Scientist: The surface this binder covers is a stretch of helices, where leucine, isoleucine, alanine and tyrosine lie among charged side chains. The target is a four helix bundle protein from Candidatus Curtissbacteria, possibly one domain of it, and the design is an 82-residue minibinder.

The target sequence is: MIYDVTDLDVYNRALKALNLVYRLEKQIPNSHYRLAIQLTSAAEGIPAHIAEGFAKRRSIKEWRRYLDIAMGSSDETITQARAINVLSDHFVKIDKNLCNQVTSEYKIISKQLNKLKNNWVDYYKKI

The starting design is: MPSREEYARMSREELAEIFREAVARLRKNPDDYVASFIIRRAFASAPPENKPALAELLRELLKGIPEAAAIIEVHLERVLKQ

Modelled complex:
């Protein structure tokens, strides 16, 4: 049963994925601090928007809107990780394997957000 | 975890306690990503009038954790600028 936002697998996954994002942040040179901010802001937005939308879930339109925003933040995180992967060609401290881990993890998160959005009507009917 | 609106309704004292607990976790494990997320989200969501005092508190609490302090300081400055 879904009583709290922590009952959502994608919320917990998005929160845990911040471990990878903050590790990558530490590797980005100060000369590119804006890229680090863009990466972390996008990734942090995912659990934040899920929580905001879940609080408003009596309106299925609002719930789905916030899930769309979270999916947009997940896609932005992937885009930033790809940019950082290119940057790693010039900065040895940036670990390409970590960039790939971030990309792969957020592709999974995007798929889970889409599944949650499409399946929520079924959950409501079961209550 | 509290929503943005719930953080915005918290008193300065409630937010200060959240920061003390989160920084205590960072002292034990500087890689505690949940503690880091809590600090960043709670500070960004805090009432604007409370942000300067809370930033000073965070700077004081983070003494002794220089890597976390440096990263969190960038976040504080960006949020205060807005």
């Amino acid at each position: 049963m879904i009583y709290d936002v922590t009952d959502l697998d994608v919320y917990n996954r998005a929160l845990k994925a911040l471990n990878l994002v903050y590790r990558l942040e530490k590797q980005i040179p100060n000369s590119h601090y804006r890229l680090a901010i863009q990466l972390t802001s996008a990734a942090e937005g995912i659990p934040a928007h899920i929580a905001e939308g879940f609080a408003k879930r009596r309106s299925i339109k609002e719930w789905r809107r916030y899930l769309d925003i979270a999916m947009g933040s997940s896609d932005e995180t992937i885009t930033q990780a790809r940019a950082i992967n290119v940057l790693s060609d010039h900065f040895v401290k940036i670990d390409k394997n970590l960039c790939n881990q971030v990309t792969s993890e957020y592709k999974i998160i995007s798929k889970q957000l889409n599944k949650l959005k499409n399946n929520w009507v079924d959950y409501y009917k079961k209550i | 975890m509290p929503s943005r609106e719930e953080y915005a309704r918290m008193s300065r004292e409630e937010l200060a306690e959240i920061f003390r607990e989160a920084v205590a976790r960072l002292r034990k494990n500087p890689d505690d990503y949940v503690a880091s997320f809590i600090i960043r989200r709670a500070f960004a969501s805090a009432p604007p009038e409370n942000k300067p005092a809370l930033a000073e508190l965070l700077r004081e609490l983070l003494k002794g954790i220089p890597e976390a302090a440096a990263i969190i300081e960038v976040h504080l400055e960006r949020v205060l600028k807005q």

How do they meet?

Colleague: Every structure and every verdict on binding here comes from computation, and none from measurement. On the binder's third helix, Tyr33 lies against target Lys16, Leu18, Asn19 and Tyr22, and Phe37 against target Leu15, Leu18, Tyr22, Glu44 and Pro47. Binder Ser36 and Arg40 also meet Tyr22, and Arg40 forms salt bridges with target Glu25 and Glu44. Binder Arg41 touches target Ala48.

From a binder loop, Asp31 pairs with target Lys26. On the fifth helix, Ile71 meets that same lysine and Val74 rests on target Ile37. Each round starts from the baseline, the best design so far.

Scientist: What does Ser36→Asn do, in the third helix?

Colleague: It comes out ahead in the prediction and joins the baseline. Both side chains lie against target Tyr22. Asparagine's larger, flat amide may fit the ring better, but no new contact accounts for the gain.

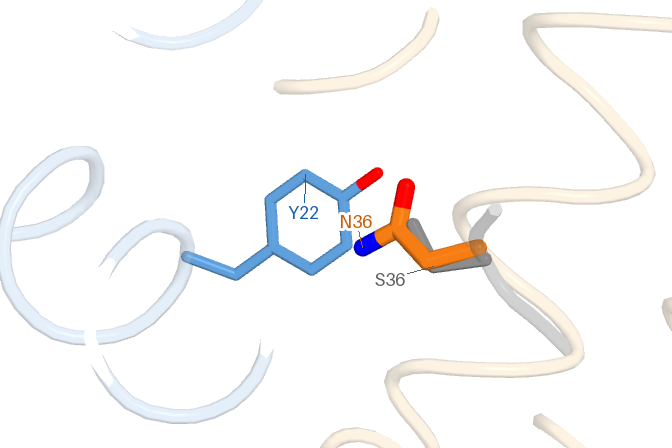
Ser36→Asn beside target Tyr22, with the old side chain in gray, the new one in orange and the target residue in blue. Here and below, any dashes link polar atoms that lie close in one sampled model; a bond that most other predictions lack is treated as absent in the text.

Scientist: And Val74→Ala, in the fifth helix?

Colleague: That is computed to be unfavorable, so valine stays. Its branched side chain reaches target Ile37, whereas alanine keeps no lasting contact. Trimming it to a methyl group probably gives up useful hydrophobic packing.

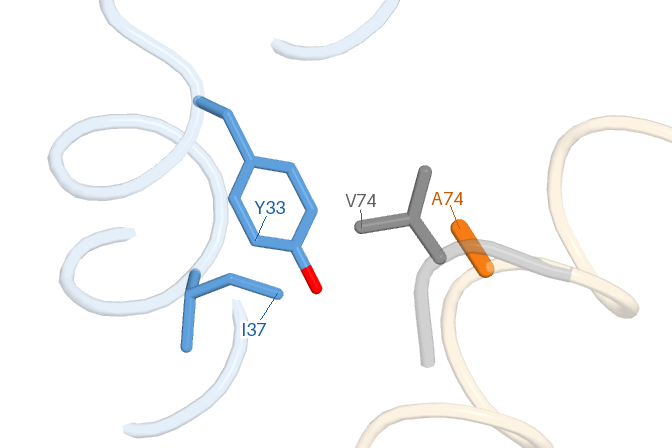
Val74→Ala, shown with target Tyr33 and Ile37.

Scientist: What about Ser3→Thr, in the loop at the binder's N-terminus?

Colleague: The swap is computed to be favorable and is kept. Serine has no regular partner, while threonine, with its extra methyl group, rests against target Glu52. Binder Arg41 also gains a salt bridge to that glutamate, so the benefit may be partly indirect.

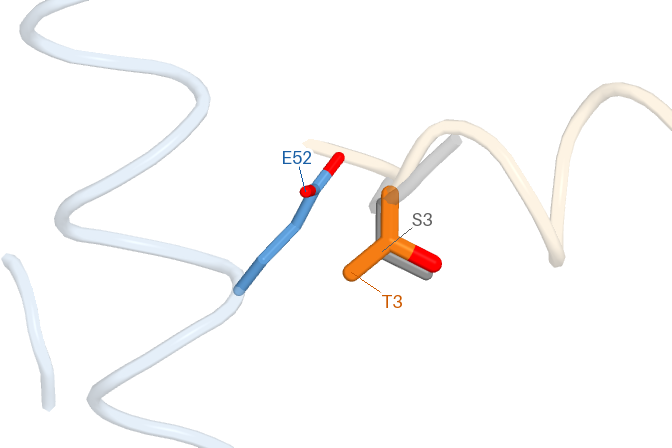
Ser3→Thr, shown with target Glu52.

Scientist: Back at position 36, how does Asn36→Met fare?

Colleague: It comes out behind in the prediction, and the baseline keeps asparagine. Methionine still meets target Tyr22, and binder Arg40 even adds packing against target Glu44, so the contacts don't explain the result. A compact polar group may suit this spot better than a long, greasy one.

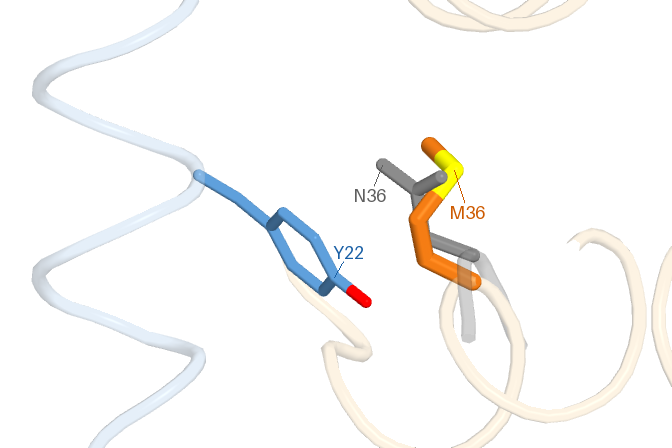
Asn36→Met, shown with target Tyr22.

Scientist: Suppose a round combines Arg78→His and Lys81→Arg, both in the fifth helix.

Colleague: Together they come out ahead in the prediction, and both carry forward. Histidine sits against target Ile37, as the arginine does before the swap. Arg81 grazes the target's Tyr33, where lysine has no lasting contact, and binder Val74 gains packing on that tyrosine. The helix may settle more snugly on this hydrophobic patch, but neither swap can take the credit alone.

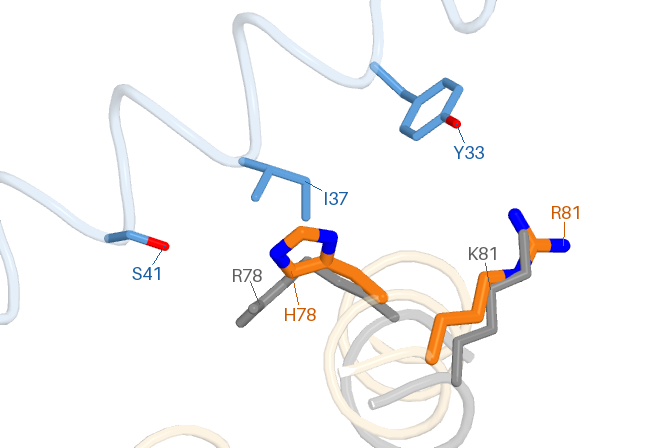
Arg78→His and Lys81→Arg, shown with target Tyr33, Ile37 and Ser41.

Scientist: What happens with Val34→Ile in the third helix and Ile71→Leu in the fifth?

Colleague: The pair is computed to be favorable and enters the baseline. Isoleucine, one carbon larger, reaches target Leu15, while valine makes no consistent contact. Position 71 lies against target Glu25 and Lys26 either way, and binder Glu67 gains contact with Lys26. The new hydrophobic contact at Leu15 is a plausible cause, though this round doesn't separate the swaps.

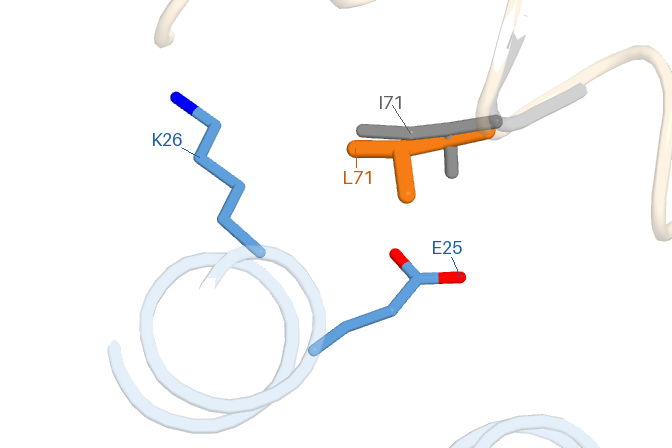
Ile71→Leu, shown with target Glu25 and Lys26.

Scientist: How about Phe37→Tyr, in the third helix?

Colleague: It comes out far behind in the prediction, so phenylalanine remains. Phenylalanine nestles among target Leu15, Leu18, Tyr22, Glu44 and Pro47. With tyrosine, the binder adopts a different pose, in which the new residue hydrogen-bonds to target Glu25 and lies against Ala36 and Ile37. The original, largely nonpolar site probably has trouble accommodating a hydroxyl, which needs both room and a polar partner.

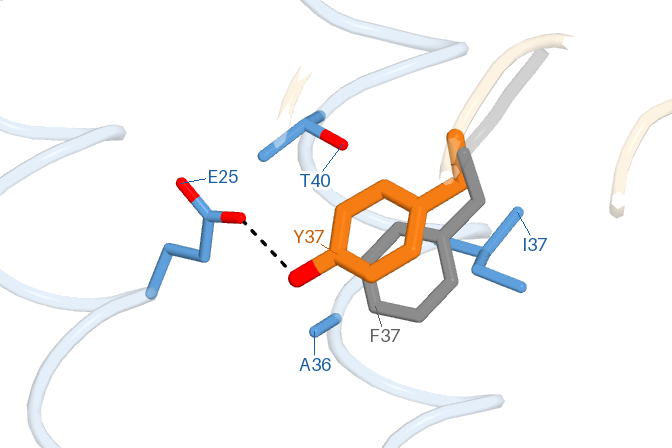
Phe37→Tyr, with the old binder laid onto the new pose and target Glu25, Ala36, Ile37 and Thr40 drawn.

Scientist: What do Arg4→Lys in the first helix and Arg40→Lys in the third do together?

Colleague: They are computed to be unfavorable, and both arginines stay. At position 4, a salt bridge with target Glu52 dwindles to a faint touch. Lys40 retains the bridge to target Glu25 but leans on Glu44 instead of Tyr22. Lysine preserves the charge without arginine's broad, flat guanidinium group, which could matter at either site.

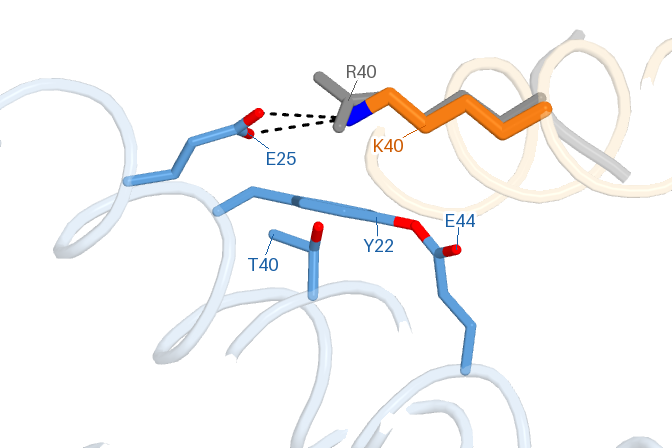
Arg40→Lys, shown with target Tyr22, Glu25, Thr40 and Glu44.

Scientist: And Met1→Arg, at the tip of the opening loop, with Arg40→Tyr?

Colleague: That design falls far behind in the prediction and is dropped. In the baseline, Met1 only brushes target Tyr11, while Arg40 meets target Tyr22 and pairs with Glu25. The variant can't be placed reliably on the target, so there are no new contacts to interpret. Losing the salt bridge is a likely cause, although the swap at position 1 may contribute.

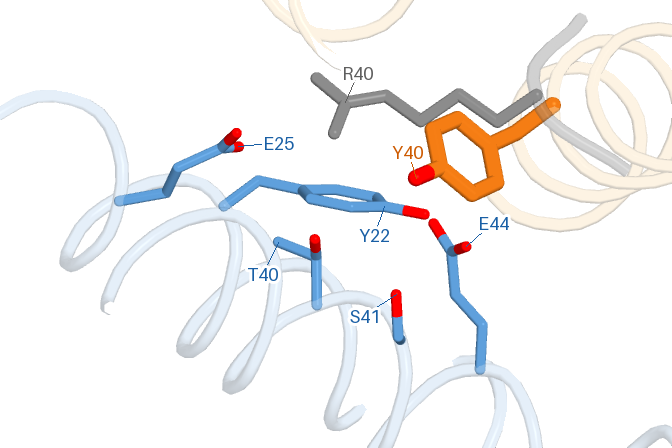
Arg40→Tyr, shown with target Tyr22, Glu25, Thr40, Ser41 and Glu44.

Scientist: What about Tyr33→Gln, on the binder's third helix?

Colleague: It is computed to be unfavorable and isn't kept. The tyrosine spreads across target Leu15, Lys16, Leu18, Asn19 and Tyr22. With glutamine, the binder sits differently and the residue ends up against target Ser41. A flexible polar chain may be less able to hold the original patch.

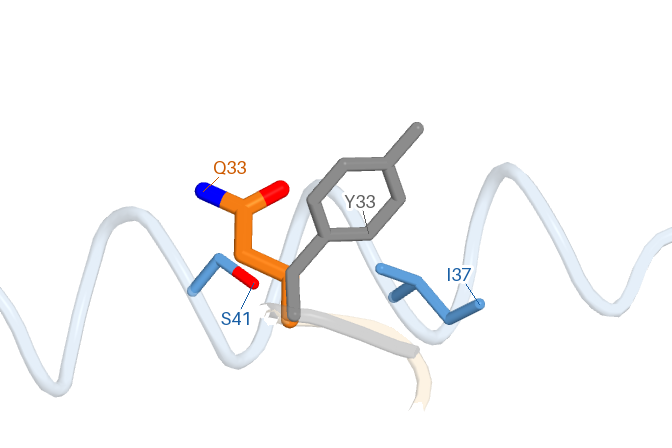
Binder Tyr33→Gln, with the old binder laid onto the new pose and target Ile37 and Ser41 drawn.

Scientist: How does a round with Asn36→Arg and, in the fifth helix, Glu67→Tyr turn out?

Colleague: It comes out behind in the prediction, leaving the baseline as it is. Position 36 trades its contact with target Tyr22 for a salt bridge to Glu44, and position 67 moves from target Lys26 to Ala51. Those contacts belong to a different pose, so the new bridge isn't simply added to the old interface. Either swap could drive the rearrangement.

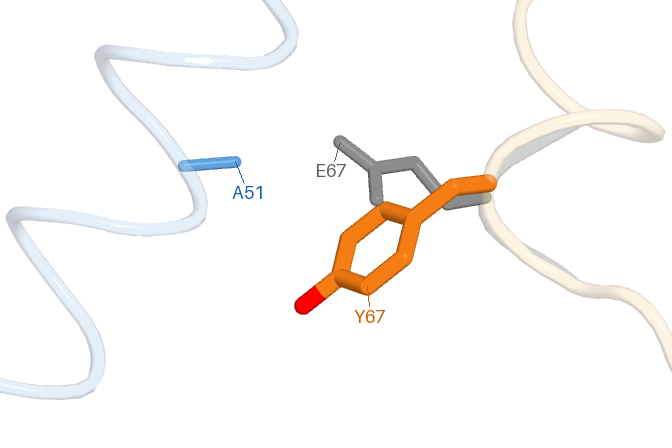
Glu67→Tyr, with the old binder laid onto the new pose and target Ala51 drawn.

Scientist: What does Arg41→Leu do, in the third helix?

Colleague: It is computed to be favorable and becomes part of the baseline. Leucine only skims target Ala48, which the arginine packs against, but binder Arg4 now gains contact with that alanine. Removing a long, positive side chain may make room for Arg4 or ease repulsion between the two.

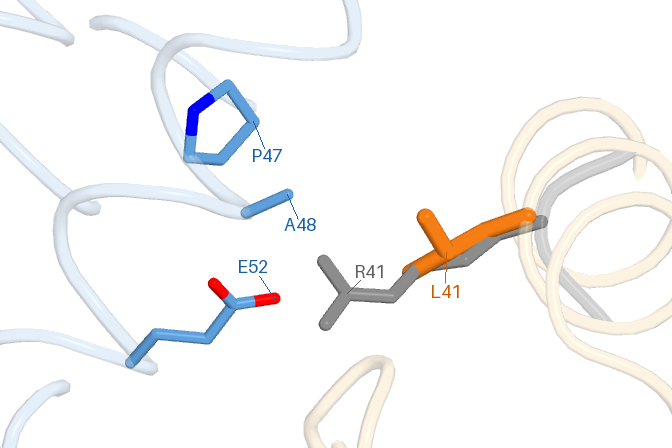
Arg41→Leu, shown with target Pro47, Ala48 and Glu52.

Scientist: And Arg4→Gly, in the first helix?

Colleague: It comes out about level in the prediction, so Arg4 stays. The arginine lies against target Ala48 and Glu52, hydrogen-bonds to His49 and forms a salt bridge with Glu52. Glycine instead makes a backbone hydrogen bond to Glu52, and binder Glu5 adds its own backbone bond and packing there. These may compensate, which suggests that Arg4's side chain is replaceable despite its contacts.

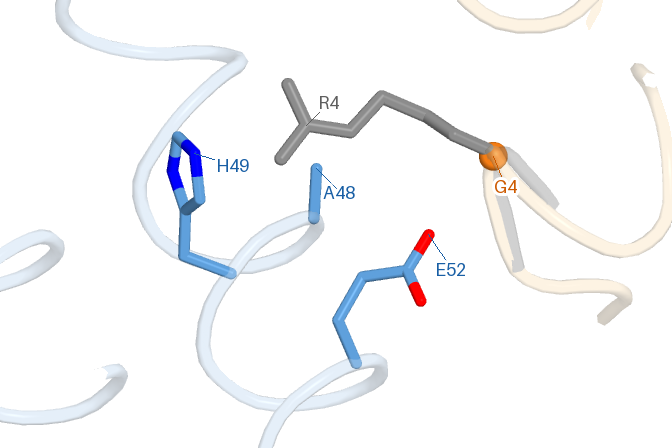
Arg4→Gly, shown with target Ala48, His49 and Glu52.

Scientist: What happens with Tyr33→Thr on the binder?

Colleague: The swap is computed to be roughly neutral, and tyrosine remains. Threonine gives up target Leu15 and Lys16 but retains Leu18, Asn19 and Tyr22, adding a hydrogen bond to Asn19. That bond may offset the smaller footprint. Unlike glutamine, this short, branched residue stays on the patch, so a ring doesn't appear essential.

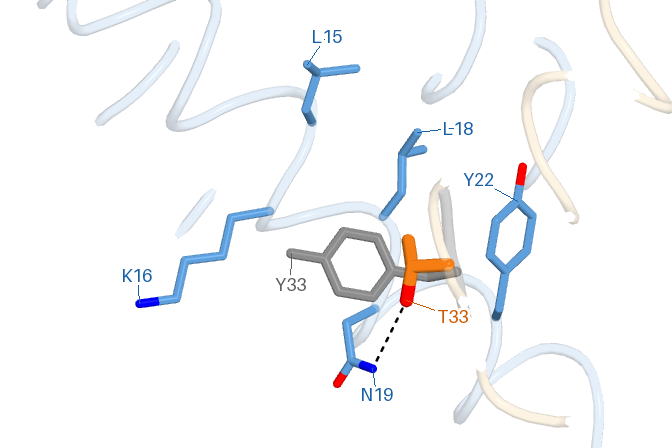
Binder Tyr33→Thr, shown with target Leu15, Lys16, Leu18, Asn19 and Tyr22.

Scientist: Take Glu5→Asn in the first helix together with Arg40→Val.

Colleague: That combination is computed to be strongly unfavorable, and neither swap is kept. Baseline Glu5 makes only glancing contact with target Glu52 and Lys56, whereas Arg40 rests on target Tyr22 and bridges to Glu25 and Glu44. No dependable pose emerges for the variant. Short, uncharged valine can't replace those bridges, making it the likelier cause, though the swaps aren't separated.

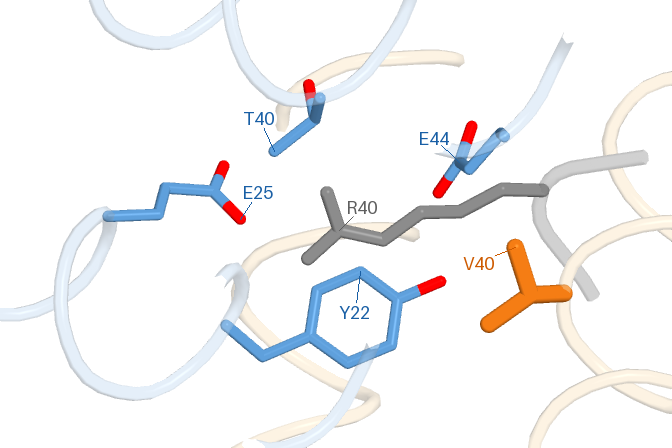
Arg40→Val, shown with target Tyr22, Glu25, Thr40 and Glu44.

Scientist: What about Glu21→Arg in the second helix with Arg40→His?

Colleague: In the prediction they come out far behind, so the baseline holds. Position 21 has no regular target partner in either form. His40 still meets target Tyr22, but the bridges to Glu25 and Glu44 disappear and the binder shifts. Binder Thr3 loses target Ala51, and Arg4 loses its packing on target Ala48 and its bridge to Glu52.

New hydrogen bonds link Arg4 to the backbone of target Ser41, and binder Asn36 and the Asp31 backbone to target Asn19, but apparently don't compensate. Histidine is probably too short, and too seldom charged, to serve both glutamates.

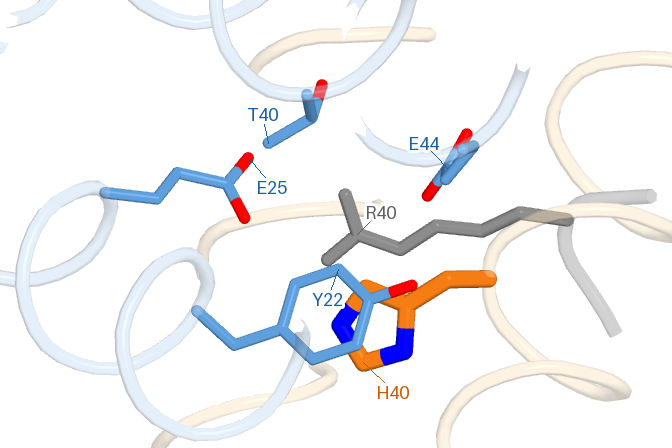
Arg40→His, shown with target Tyr22, Glu25, Thr40 and Glu44.

Scientist: How does Leu71→Ile fare, restoring the starting residue there?

Colleague: It is about even in the prediction, and leucine stays. In this baseline leucine rests on target Glu25, while isoleucine meets both Glu25 and Lys26. Either isomer seems to serve, which points toward Val34→Ile as the source of the earlier paired gain.

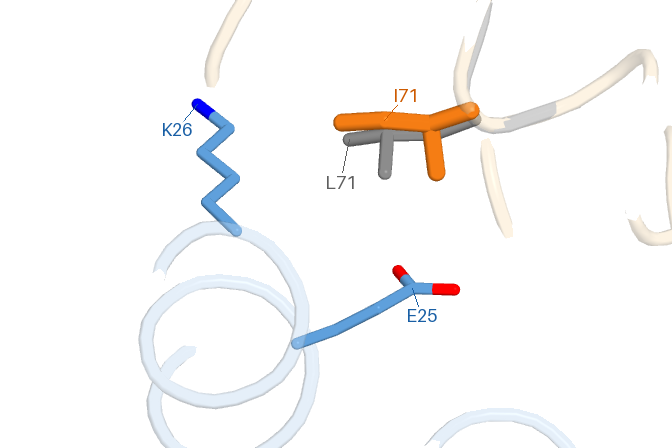
Leu71→Ile, shown with target Glu25 and Lys26.

Scientist: And Ile34→Thr in the third helix with Arg81→Glu in the fifth?

Colleague: They are computed to be unfavorable by a large margin and are set aside. Position 34 loses target Leu15, position 81 loses its light touch on the target's Tyr33, and neither finds another partner. Lost hydrophobic packing may matter, but so may the charge reversal, and this round can't divide the effect between them.

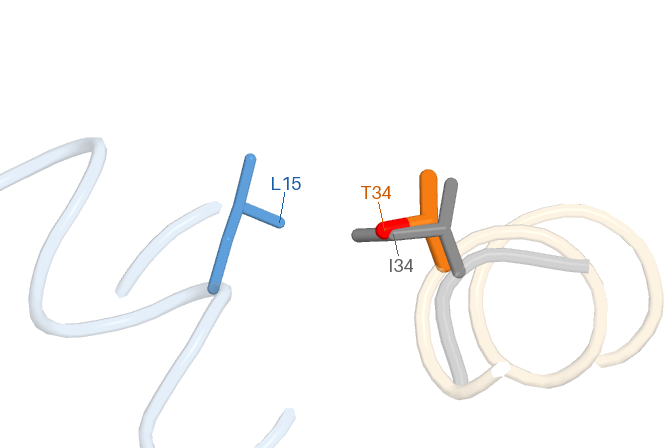
Ile34→Thr, shown with target Leu15.

Scientist: What does Tyr33→Phe do on the binder?

Colleague: It is computed to make little difference, so the baseline retains tyrosine. Phenylalanine loses target Leu15 but still covers Lys16, Leu18, Asn19 and Tyr22. The hydroxyl seems to matter little here, in contrast to binder position 37.

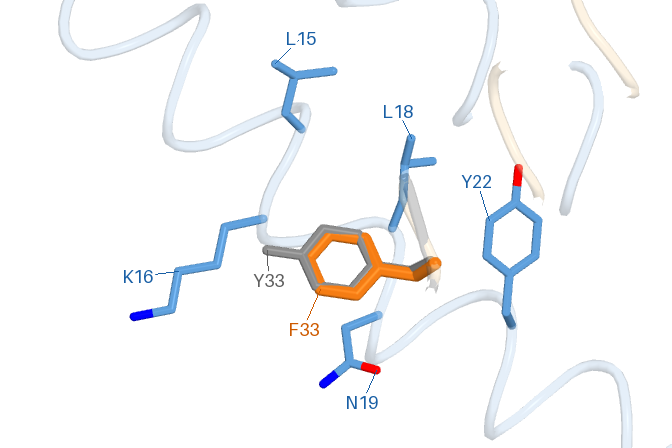
Binder Tyr33→Phe, shown with target Leu15, Lys16, Leu18, Asn19 and Tyr22.

Scientist: Which design is the best overall?

Colleague: It is the baseline carrying Ser3→Thr, Val34→Ile, Ser36→Asn, Arg41→Leu, Ile71→Leu, Arg78→His and Lys81→Arg. It comes out far ahead of the start in the prediction, and its interface is modelled with confidence.

Its sequence is: MPTREEYARMSREELAEIFREAVARLRKNPDDYIANFIIRLAFASAPPENKPALAELLRELLKGIPEAAALIEVHLEHVLRQ

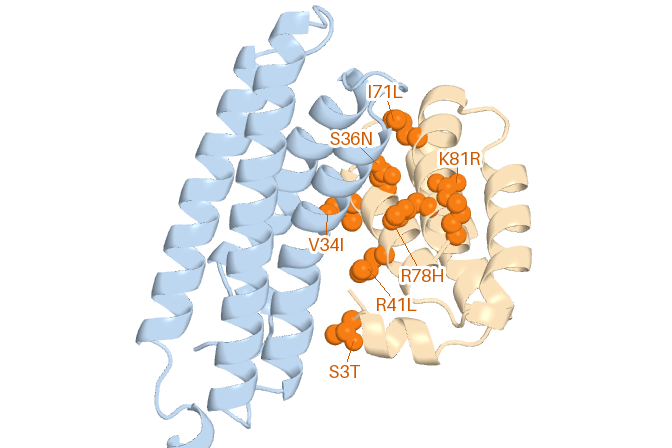
The whole final complex, with the target in pale blue, the binder in pale orange and the side chains that differ from the start as orange spheres.

Scientist: So what does this target want from a binder?

Colleague: The predictions favor an interface built around the binder's third helix, with phenylalanine at 37 against target Leu15, Leu18 and Pro47, and arginine at 40 spanning target Glu25 and Glu44. Around those, they favor compact asparagine at 36 against target Tyr22 and, probably, isoleucine at 34 to reach Leu15. Binder position 33 accepts tyrosine, phenylalanine or threonine, and leucine is preferred to arginine at 41.

On the fifth helix, they favor valine at 74 against target Tyr33 and Ile37, the combination of His78 and Arg81, and either leucine or isoleucine at 71. Near the binder's N-terminus, threonine is preferred to serine at 3, while position 4 tolerates glycine.

The predictions argue against tyrosine at binder position 37, glutamine at 33, methionine at 36 and alanine at 74, and against pairing Arg36 with Tyr67 or Thr34 with Glu81. They also favor leaving Arg40 alone: every design that replaces it comes out behind, and far behind when the positive charge goes, although each of those also carries a second swap.